# Side-chain swaps in an antibody Fv against a bacterial tetratricopeptide repeat protein

The site on this bacterial tetratricopeptide repeat protein posed a mixed chemical problem. Its largely helical surface set aliphatic and aromatic side chains among acids and arginines, so a binder had to cover nonpolar patches while accommodating charges of both signs.

Target sequence: MKEGDSAFEKDFFNSALKHYEYAEDLIPNPHTDWEIALHVYVALGDCYFNLENYESANYCYNRALLCPDGIGCGYVWLGLGESLYELNRLEEAKDALMRAYILEGEDIFEDEKYFDIIKEVI

Starting antibody Fv: VH: QVELVQSGAEVKKPGESLKISCKGSGYTFTVYAIGWVRQAPGKGLEWMGEIAPAINMTEYSPSFQGQVTISADKSISTAYLQWSSLKASDTAMYYCARGGYITTYLDYWGQGTLVTVSS VL: DIALTQPASVSGSPGQSITISCTGTSSDILDGIFASWYQQHPGKAPKLMIYEASTRPSGVSNRFSGSKSGNTASLTISGLQAEDEADYYCSSYSISLRGIVFGGGTKLTVL

In silico complex, binder last:
């Protein structure tokens, strides 16, 4: 049963990845699809992050940042910073996490370890 | 120290294929994008596209979409730029460069590969 | 048409300051947080001088500074030296092209 639960979670995220990757390939019209593009890249990033594929998560959050209004979205900066942290790119992680903090404050940080690395510079 | 070392200069004829390489060292290759930039003789810089090696995802400038193939072999920390059929107008210097933590800039550059295509 | 416009050339005397401008032609180009500047000496690869509009990489002299106002980015070089003579390229990111766009380049001559 325990192994079944872990396999079910991975199957769920892998299935979600396929749907969002297909949606990503269909983003051709900047005026009608840009809000959708931000959500798609965030969703892909979250899926990869939960699968502990931090390289792919980092790429997706970087793409989300480059969508319209992505720079102003603290959740995008948070995902970027968390993925950088897990990749051991700590100085770059601090920069991204600080930007998330400036936009949304401390409450956006669900896992304190990511907030802890910026405490010393606040 | 971050280093990108490119393959040597090439002299080719129109219609020939070519694959040039860019080997990264001094950093974890898979966590940075690798971009390719063209510079025709006496001309400016043109971004051709990039690859994220960890997930084998490529983006191409519209001017180069379908004209070249960008690929990587992460097991040897190497990115590639490839033509199936060279044209005289492909004569240029080609640089690989590593993306920053935001892929909007290129922080370390290879030495360049001069490709000359002439009859 | 997505482009970054730079003057073809600028010149200055040793010790002076000069500014190179870079103006976007479209609102599609993201704001100056993504602006960057590259220096290229003849026969050499470009070198990143400024990224995120005004940030200097480690090892770049503080004589180089960047700024942004509206859709115009600026590179200022103070205390000009002979080795500053080079080509300078701005770049930014274009959402519609899904990639980096370079300006046409500016040749700096130190007289």
């Amino acid at each position: 049963m325990k192994e079944g639960d872990s396999a079910f979670e991975k199957d769920f995220f892998n299935s979600a990845l396929k749907h969002y990757e297909y949606a990503e390939d269909l983003i051709p019209n900047p005026h009608t699809d840009w809000e959708i593009a931000l959500h798609v890249y965030v969703a892909l990033g979250d899926c990869y992050f939960n699968l502990e594929n931090y390289e792919s998560a980092n790429y997706c959050y970087n793409r989300a940042l480059l969508c319209p209004d992505g720079i102003g979205c603290g959740y995008v900066w948070l995902g970027l910073g968390e993925s950088l942290y897990e990749l051991n790119r700590l100085e770059e992680a601090k920069d991204a996490l600080m930007r998330a903090y400036i936009l949304e404050g401390e409450d956006i940080f669900e896992d304190e370890k990511y907030f802890d690395i910026i405490k010393e510079v606040i | 120290q971050v280093e990108l070392v490119q393959s040597g200069a090439e002299v080719k004829k129109p219609g020939e294929s070519l694959k040039i390489s860019c080997k990264g060292s001094g950093y974890t290759f898979t966590v940075y994008a690798i971009g390719w930039v063209r510079q025709a003789p006496g001309k400016g810089l043109e971004w051709m596209g990039e690859i994220a090696p960890a997930i084998n995802m490529t983006e191409y400038s519209p001017s180069f979409q379908g004209q070249v193939t960008i690929s990587a072999d992460k097991s040897i920390s190497t990115a590639y730029l490839q033509w199936s059929s060279l044209k005289a107008s492909d004569t240029a210097m080609y640089y690989c460069a590593r993306g920053g933590y935001i892929t909007t800039y290129l922080d370390y550059w290879g030495q360049g590969t001069l490709v000359t295509v002439s009859s | 048409d997505i482009a970054l416009t730079q003057p073809a050339s600028v010149s200055g005397s040793p010790g002076q300051s000069i500014t190179i401008s870079c103006t976007g032609t479209s609102s599609d180009i993201l704001d100056g947080i993504f602006a960057s500047w590259y220096q290229q000496h003849p026969g050499k690869a470009p070198k990143l001088m400024i990224y995120e509009a005004s940030t200097r990489p480690s090892g770049v002299s503080n004589r180089f500074s960047g700024s942004k106002s509206g859709n115009t980015a600026s590179l200022t070089i103070s205390g000009l030296q002979a080795e500053d003579e080079a080509d300078y390229y701005c770049s930014s990111y274009s959402i519609s092209l899904r990639g980096i766009v370079f300006g046409g380049g500016t040749k700096l001559t130190v007289l």

All structures and binding outcomes were computed from predicted interfaces, not measured. Residues were numbered sequentially along each chain, not by an antibody scheme, and those without a heavy-chain or light-chain label belong to the target. Each trial was built on and compared with the current lead, initially the starting Fv.

## CDR-L3, CDR-H1 and CDR-H3

Trial 1 combined light-chain Tyr93→Leu + Ile95→Thr. The tyrosine had rested on the target's Leu66, and the isoleucine on Trp34 and Pro68. According to the structural model, the pair greatly decreased binding. No reliable pose emerged, and the effects of the two swaps could not be separated.

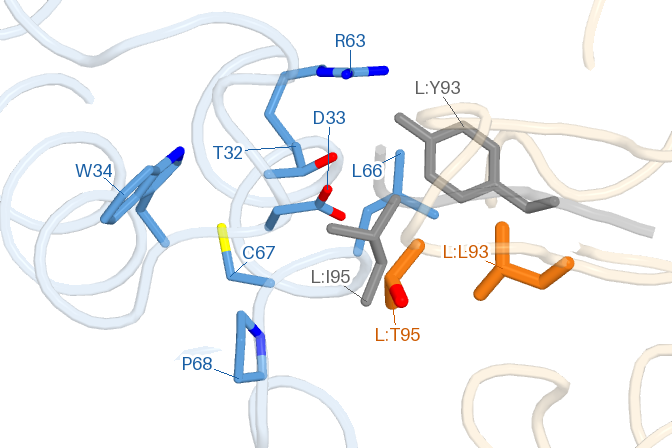
Light-chain Tyr93→Leu + Ile95→Thr near Trp34, Leu66 and Pro68, with old side chains gray, new ones orange and target residues blue. Throughout, dashed lines are the polar contacts of just the one model drawn; some don't hold up in repeat predictions, and the text doesn't count them.

Trial 2 made heavy-chain Tyr32→Phe + Ile102→Gln. The tyrosine had lain against Arg89 and hydrogen-bonded to it, while the isoleucine had contacted Leu65 and Trp77. The modelled complex seemed far more loosely bound, and the Fv could not be placed with confidence. Either losing the hydroxyl or bringing an amide to a nonpolar patch could have been responsible.

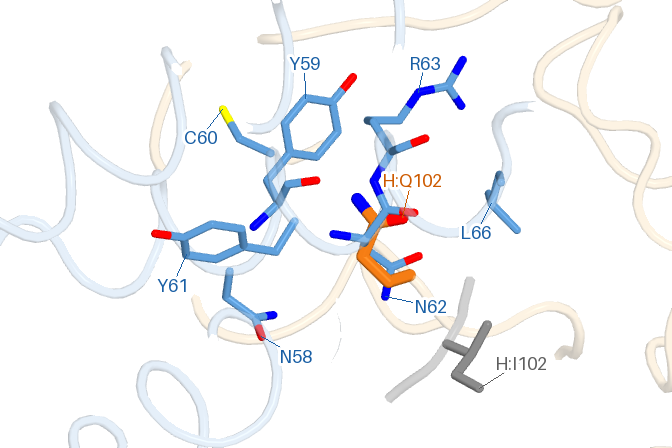
Heavy-chain Ile102→Gln, laid onto the earlier pose, with target Tyr59, Asn62 and Leu66.

Trial 3 paired heavy-chain Thr104→Tyr + light-chain Ile95→Thr, replacing a threonine that touched Leu66 and the isoleucine beside Trp34 and Pro68. The computed outcome was strongly negative for binding. Without a dependable structure, crowding by the new ring could not be distinguished from a loss of nonpolar contact.

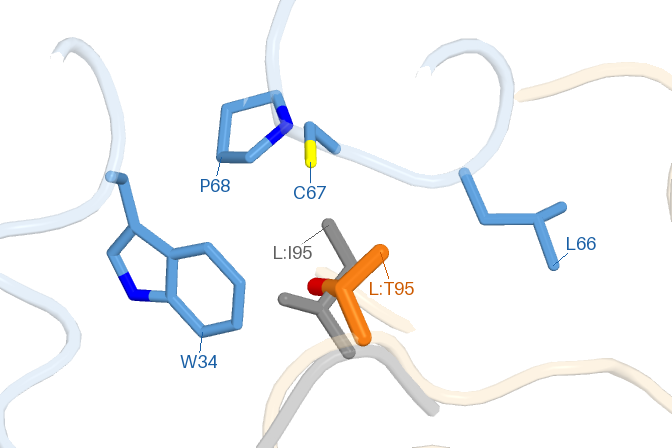
Light-chain Ile95→Thr, laid onto the earlier pose, with target Trp34, Leu66, Cys67 and Pro68.

Trial 4 made heavy-chain Val31→Ser alone. The valine had touched Glu55, Leu87 and Arg89, with a backbone hydrogen bond to Arg89. When this swap was modelled, the complex was greatly destabilized and had no well-defined pose. In this background, the valine's packing may have helped seat CDR-H1.

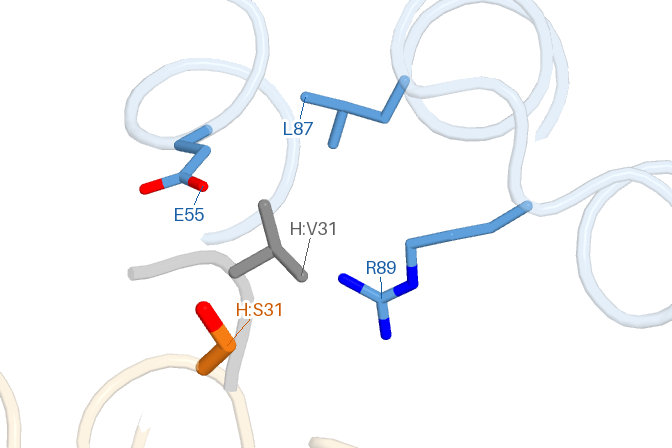
Heavy-chain Val31→Ser with target Glu55, Leu87 and Arg89.

Trial 5 made light-chain Tyr93→Ser, removing the ring that lay on Leu66. Predicted binding increased, and this variant became the current lead. The serine only grazed Leu66, but light-chain Ile95 gained contact with that leucine while leaving Pro68. Heavy-chain Thr103 exchanged a hydrogen bond to Asn62 for packing, and heavy-chain Glu59 came near the like-charged Glu24. The smaller side chain may have let CDR-L3 settle more comfortably around Leu66.

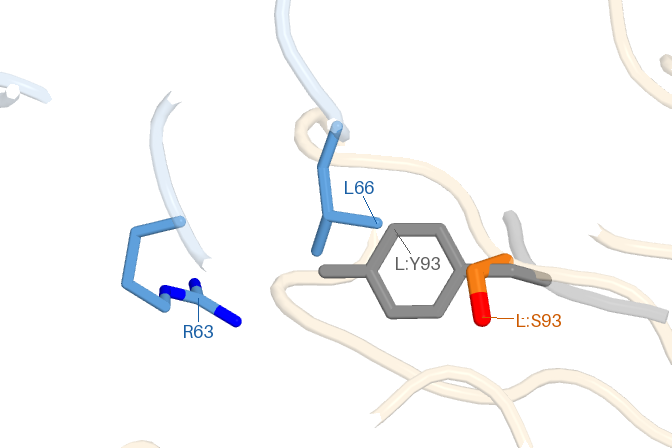
Light-chain Tyr93→Ser with target Arg63 and Leu66.

## The surfaces around Arg89, Tyr59 and Leu66

Trial 6, with light-chain Ser93 carried forward, added heavy-chain Val31→Pro + Tyr101→Ala. The valine had touched Glu55 and kept its backbone bond to Arg89. The tyrosine had contacted Leu80, Leu84, Glu92 and Asp95, hydrogen-bonding to Asp95 and, through the backbone, to Asn62. The model indicated a large decrease in binding and gave no trustworthy pose. Loss of the ring and proline's constraint on the backbone were both plausible causes.

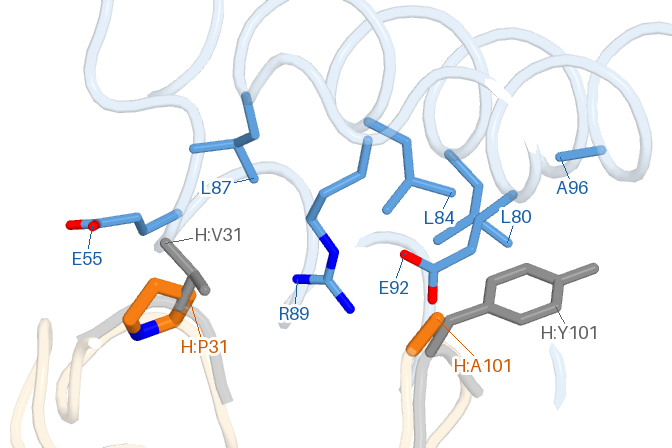
Heavy-chain Val31→Pro + Tyr101→Ala with target Glu55, Leu80, Leu84, Arg89 and Glu92.

Trial 7 made heavy-chain Tyr32→Trp + Ala33→Leu, where the tyrosine had leaned on Arg89 and the alanine had only brushed Tyr59. The predicted complex seemed much more loosely bound, and its geometry was uncertain. Both swaps added bulk, which may have crowded CDR-H1.

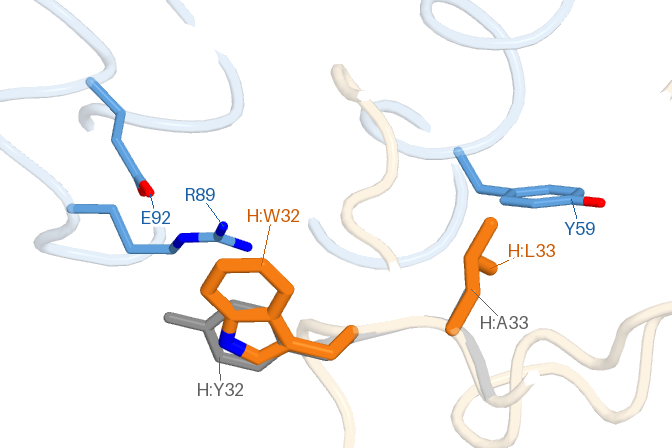
Heavy-chain Tyr32→Trp + Ala33→Leu, laid onto the earlier pose, with target Tyr59, Arg89 and Glu92.

Trial 8 isolated light-chain Ile95→Thr. In the current lead, this isoleucine sat among Trp34, Tyr41, Leu66 and Cys67. The computed result was strongly unfavorable for binding, with no reliable placement. Threonine retains the β-branch but is smaller and more polar, which suggested that this patch needed the isoleucine's hydrocarbon surface. The same swap may have contributed in trials 1 and 3.

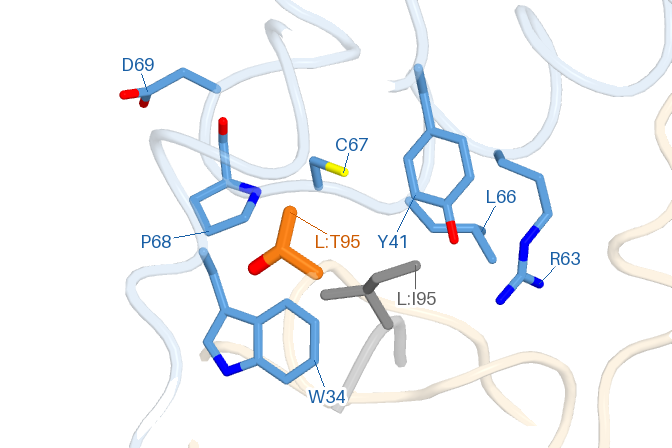
Light-chain Ile95→Thr, laid onto the earlier pose, with target Trp34, Tyr41, Leu66 and Cys67.

Trial 9 made heavy-chain Glu50→Phe + Ile55→Asn in CDR-H2. The glutamate had touched and hydrogen-bonded to Tyr59, and the isoleucine had met Ser56. Once the pair was modelled, the complex was severely destabilized, and no new contacts could be assigned. Phenylalanine could not supply that hydrogen bond and asparagine offered less nonpolar surface, so either might have mattered.

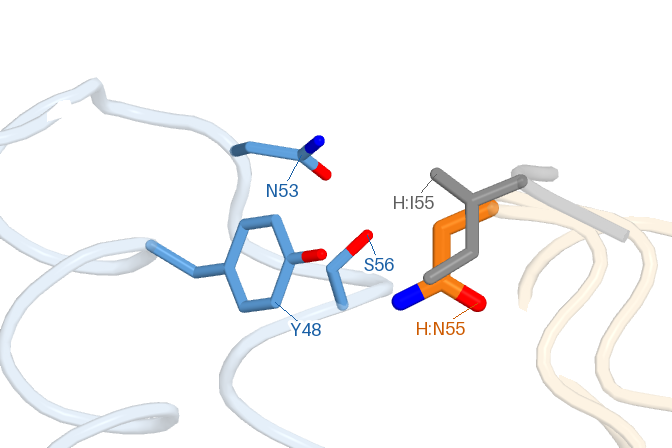
Heavy-chain Ile55→Asn, laid onto the earlier pose, with target Tyr48, Asn53 and Ser56.

Trial 10 combined light-chain Ile33→Tyr + Ser93→Leu. The isoleucine had lain against Ile71 and Trp77, while the serine had scarcely reached Leu66. Predicted binding fell steeply, leaving the pose unresolved. One or both larger side chains may have been hard to accommodate.

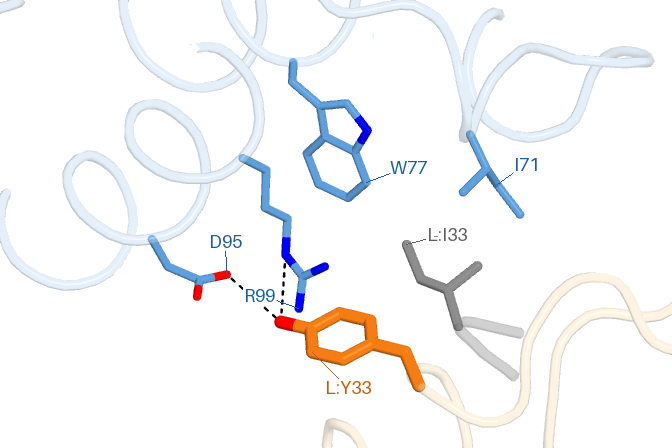
Light-chain Ile33→Tyr with target Ile71, Trp77, Asp95 and Arg99.

Trial 11 made heavy-chain Glu50→Leu + light-chain Ser96→Phe, replacing the hydrogen-bond partner of Tyr59 and a serine that touched Trp34. According to the model, the swaps sharply reduced binding, and no credible arrangement was found. A role for the glutamate would fit both this result and trial 9, although neither changed it alone.

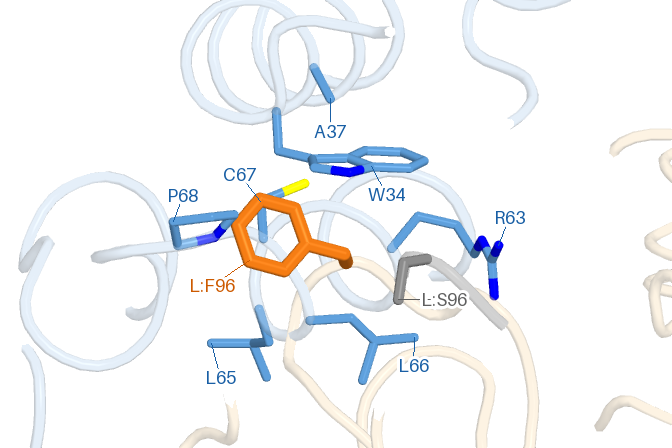
Light-chain Ser96→Phe, laid onto the earlier pose, with target Trp34, Ala37, Leu66 and Pro68.

## The surfaces around Asp95, Trp77 and Glu55

Trial 12 made heavy-chain Tyr101→Pro. The tyrosine had spanned Leu80, Leu84, Glu92 and Asp95, with hydrogen bonds to Asp95 and Asn62. The modelled complex appeared far looser and lacked a dependable pose. Proline removed the ring, hydroxyl and backbone NH together. Since alanine in trial 6 also lacked the phenolic side chain, its loss was a likely common factor.

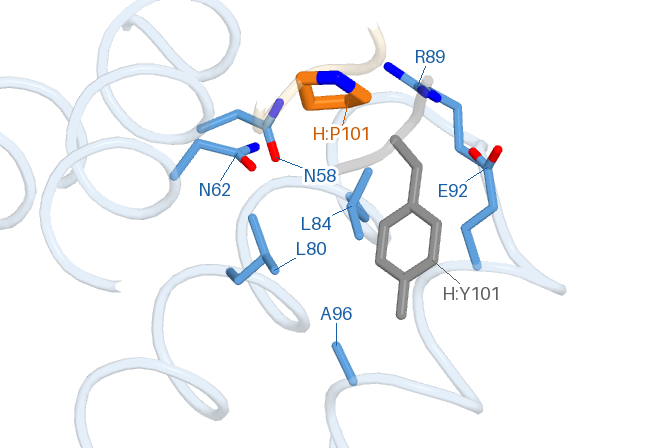
Heavy-chain Tyr101→Pro, laid onto the earlier pose, with target Asn62, Leu80, Leu84 and Glu92.

Trial 13 made light-chain Ile33→Asp at the contact with Ile71 and Trp77. Against the current lead, the computed outcome was strongly negative. The aspartate made only marginal contact with Ile71, and heavy-chain Val31 lost its backbone bond to Arg89. A short, charged side chain probably suited this nonpolar patch poorly.

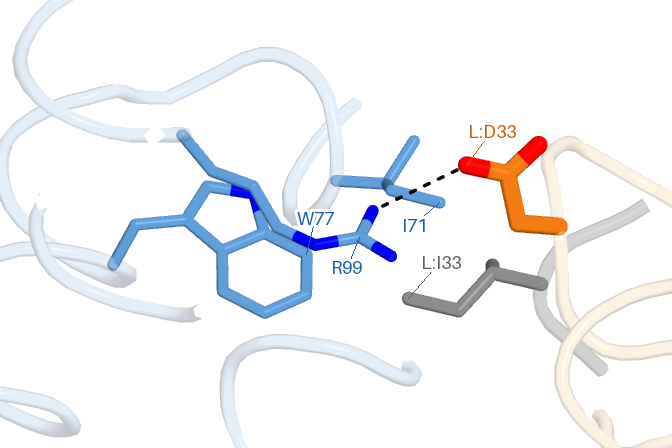
Light-chain Ile33→Asp with target Ile71, Trp77 and Arg99.

Trial 14 combined heavy-chain Ala54→Arg + Ile102→His. The alanine had touched Glu55, and the isoleucine Leu65 and Trp77. When these were modelled, the complex was destabilized and the Fv adopted a different pose. The arginine formed a salt bridge with Glu110, while the histidine met Tyr20, Ala43 and Asp46, hydrogen-bonding to that aspartate. These contacts apparently did not make up for the original ones.

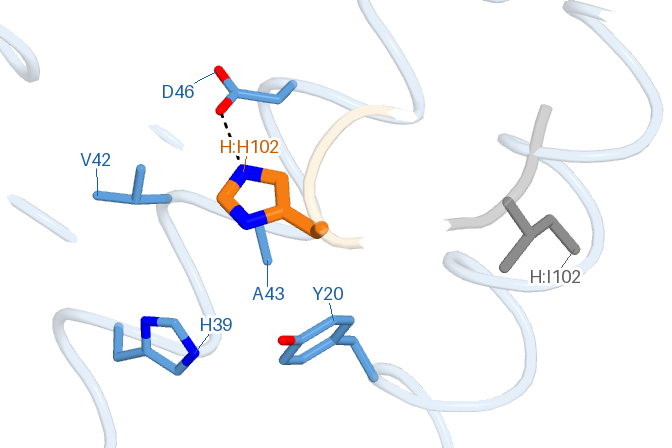
Heavy-chain Ile102→His, with the old binder laid onto the new pose, beside target Tyr20, Ala43 and Asp46.

Trial 15 paired heavy-chain Val31→Ser + light-chain Thr55→Lys. The valine had contacted Glu55 and Arg89, whereas the threonine in CDR-L2 had no consistent target partner. Predicted binding increased, and the variant became the current lead. The serine kept the backbone bond to Arg89, and both it and heavy-chain Thr30 hydrogen-bonded to Glu55. The lysine formed a salt bridge with Asp95, although it also lay near the like-charged Arg99. These polar contacts may explain the gain, but neither swap could be credited alone. Given trial 4, the serine's effect probably depended on light-chain Lys55, light-chain Ser93 or both.

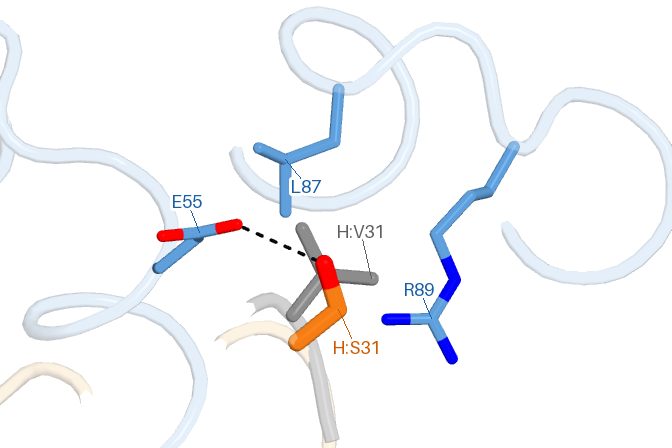
Heavy-chain Val31→Ser with target Glu55, Leu87 and Arg89.

## The interface as a whole

The best design carried heavy-chain Val31→Ser + light-chain Thr55→Lys + light-chain Tyr93→Ser, and its predicted binding ranked far above that of the start, with a confidently modelled interface.

Final sequence: VH: QVELVQSGAEVKKPGESLKISCKGSGYTFTSYAIGWVRQAPGKGLEWMGEIAPAINMTEYSPSFQGQVTISADKSISTAYLQWSSLKASDTAMYYCARGGYITTYLDYWGQGTLVTVSS VL: DIALTQPASVSGSPGQSITISCTGTSSDILDGIFASWYQQHPGKAPKLMIYEASKRPSGVSNRFSGSKSGNTASLTISGLQAEDEADYYCSSSSISLRGIVFGGGTKLTVL

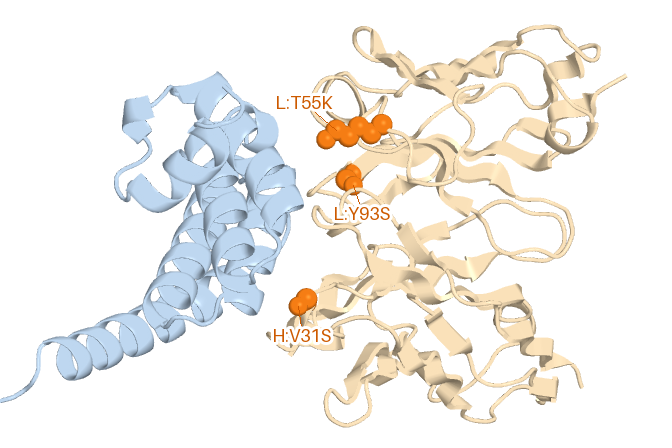
The final complex, with the target pale blue, the binder pale orange and side chains that differ from the start as orange spheres.

The predictions favored a nonpolar center, with light-chain Ile95 against Leu66 and Cys67, an aliphatic residue at light-chain position 33, and heavy-chain Tyr101 lying on Leu84 while hydrogen-bonding to Asn62 and Asp95. Paired swaps gave less direct support for keeping heavy-chain Ile102 on Leu65 and Trp77, heavy-chain Glu50 on Tyr59, and heavy-chain Tyr32 on Arg89. Around this center, the predictions preferred a small residue at light-chain position 93 and, in combination, a hydrogen-bond donor at heavy-chain position 31 for Glu55 and a cation at light-chain position 55 for Asp95. They disfavored polar or charged replacements for the central isoleucines, proline at heavy-chain position 101 and, more tentatively, added bulk in CDR-H1 and CDR-L3.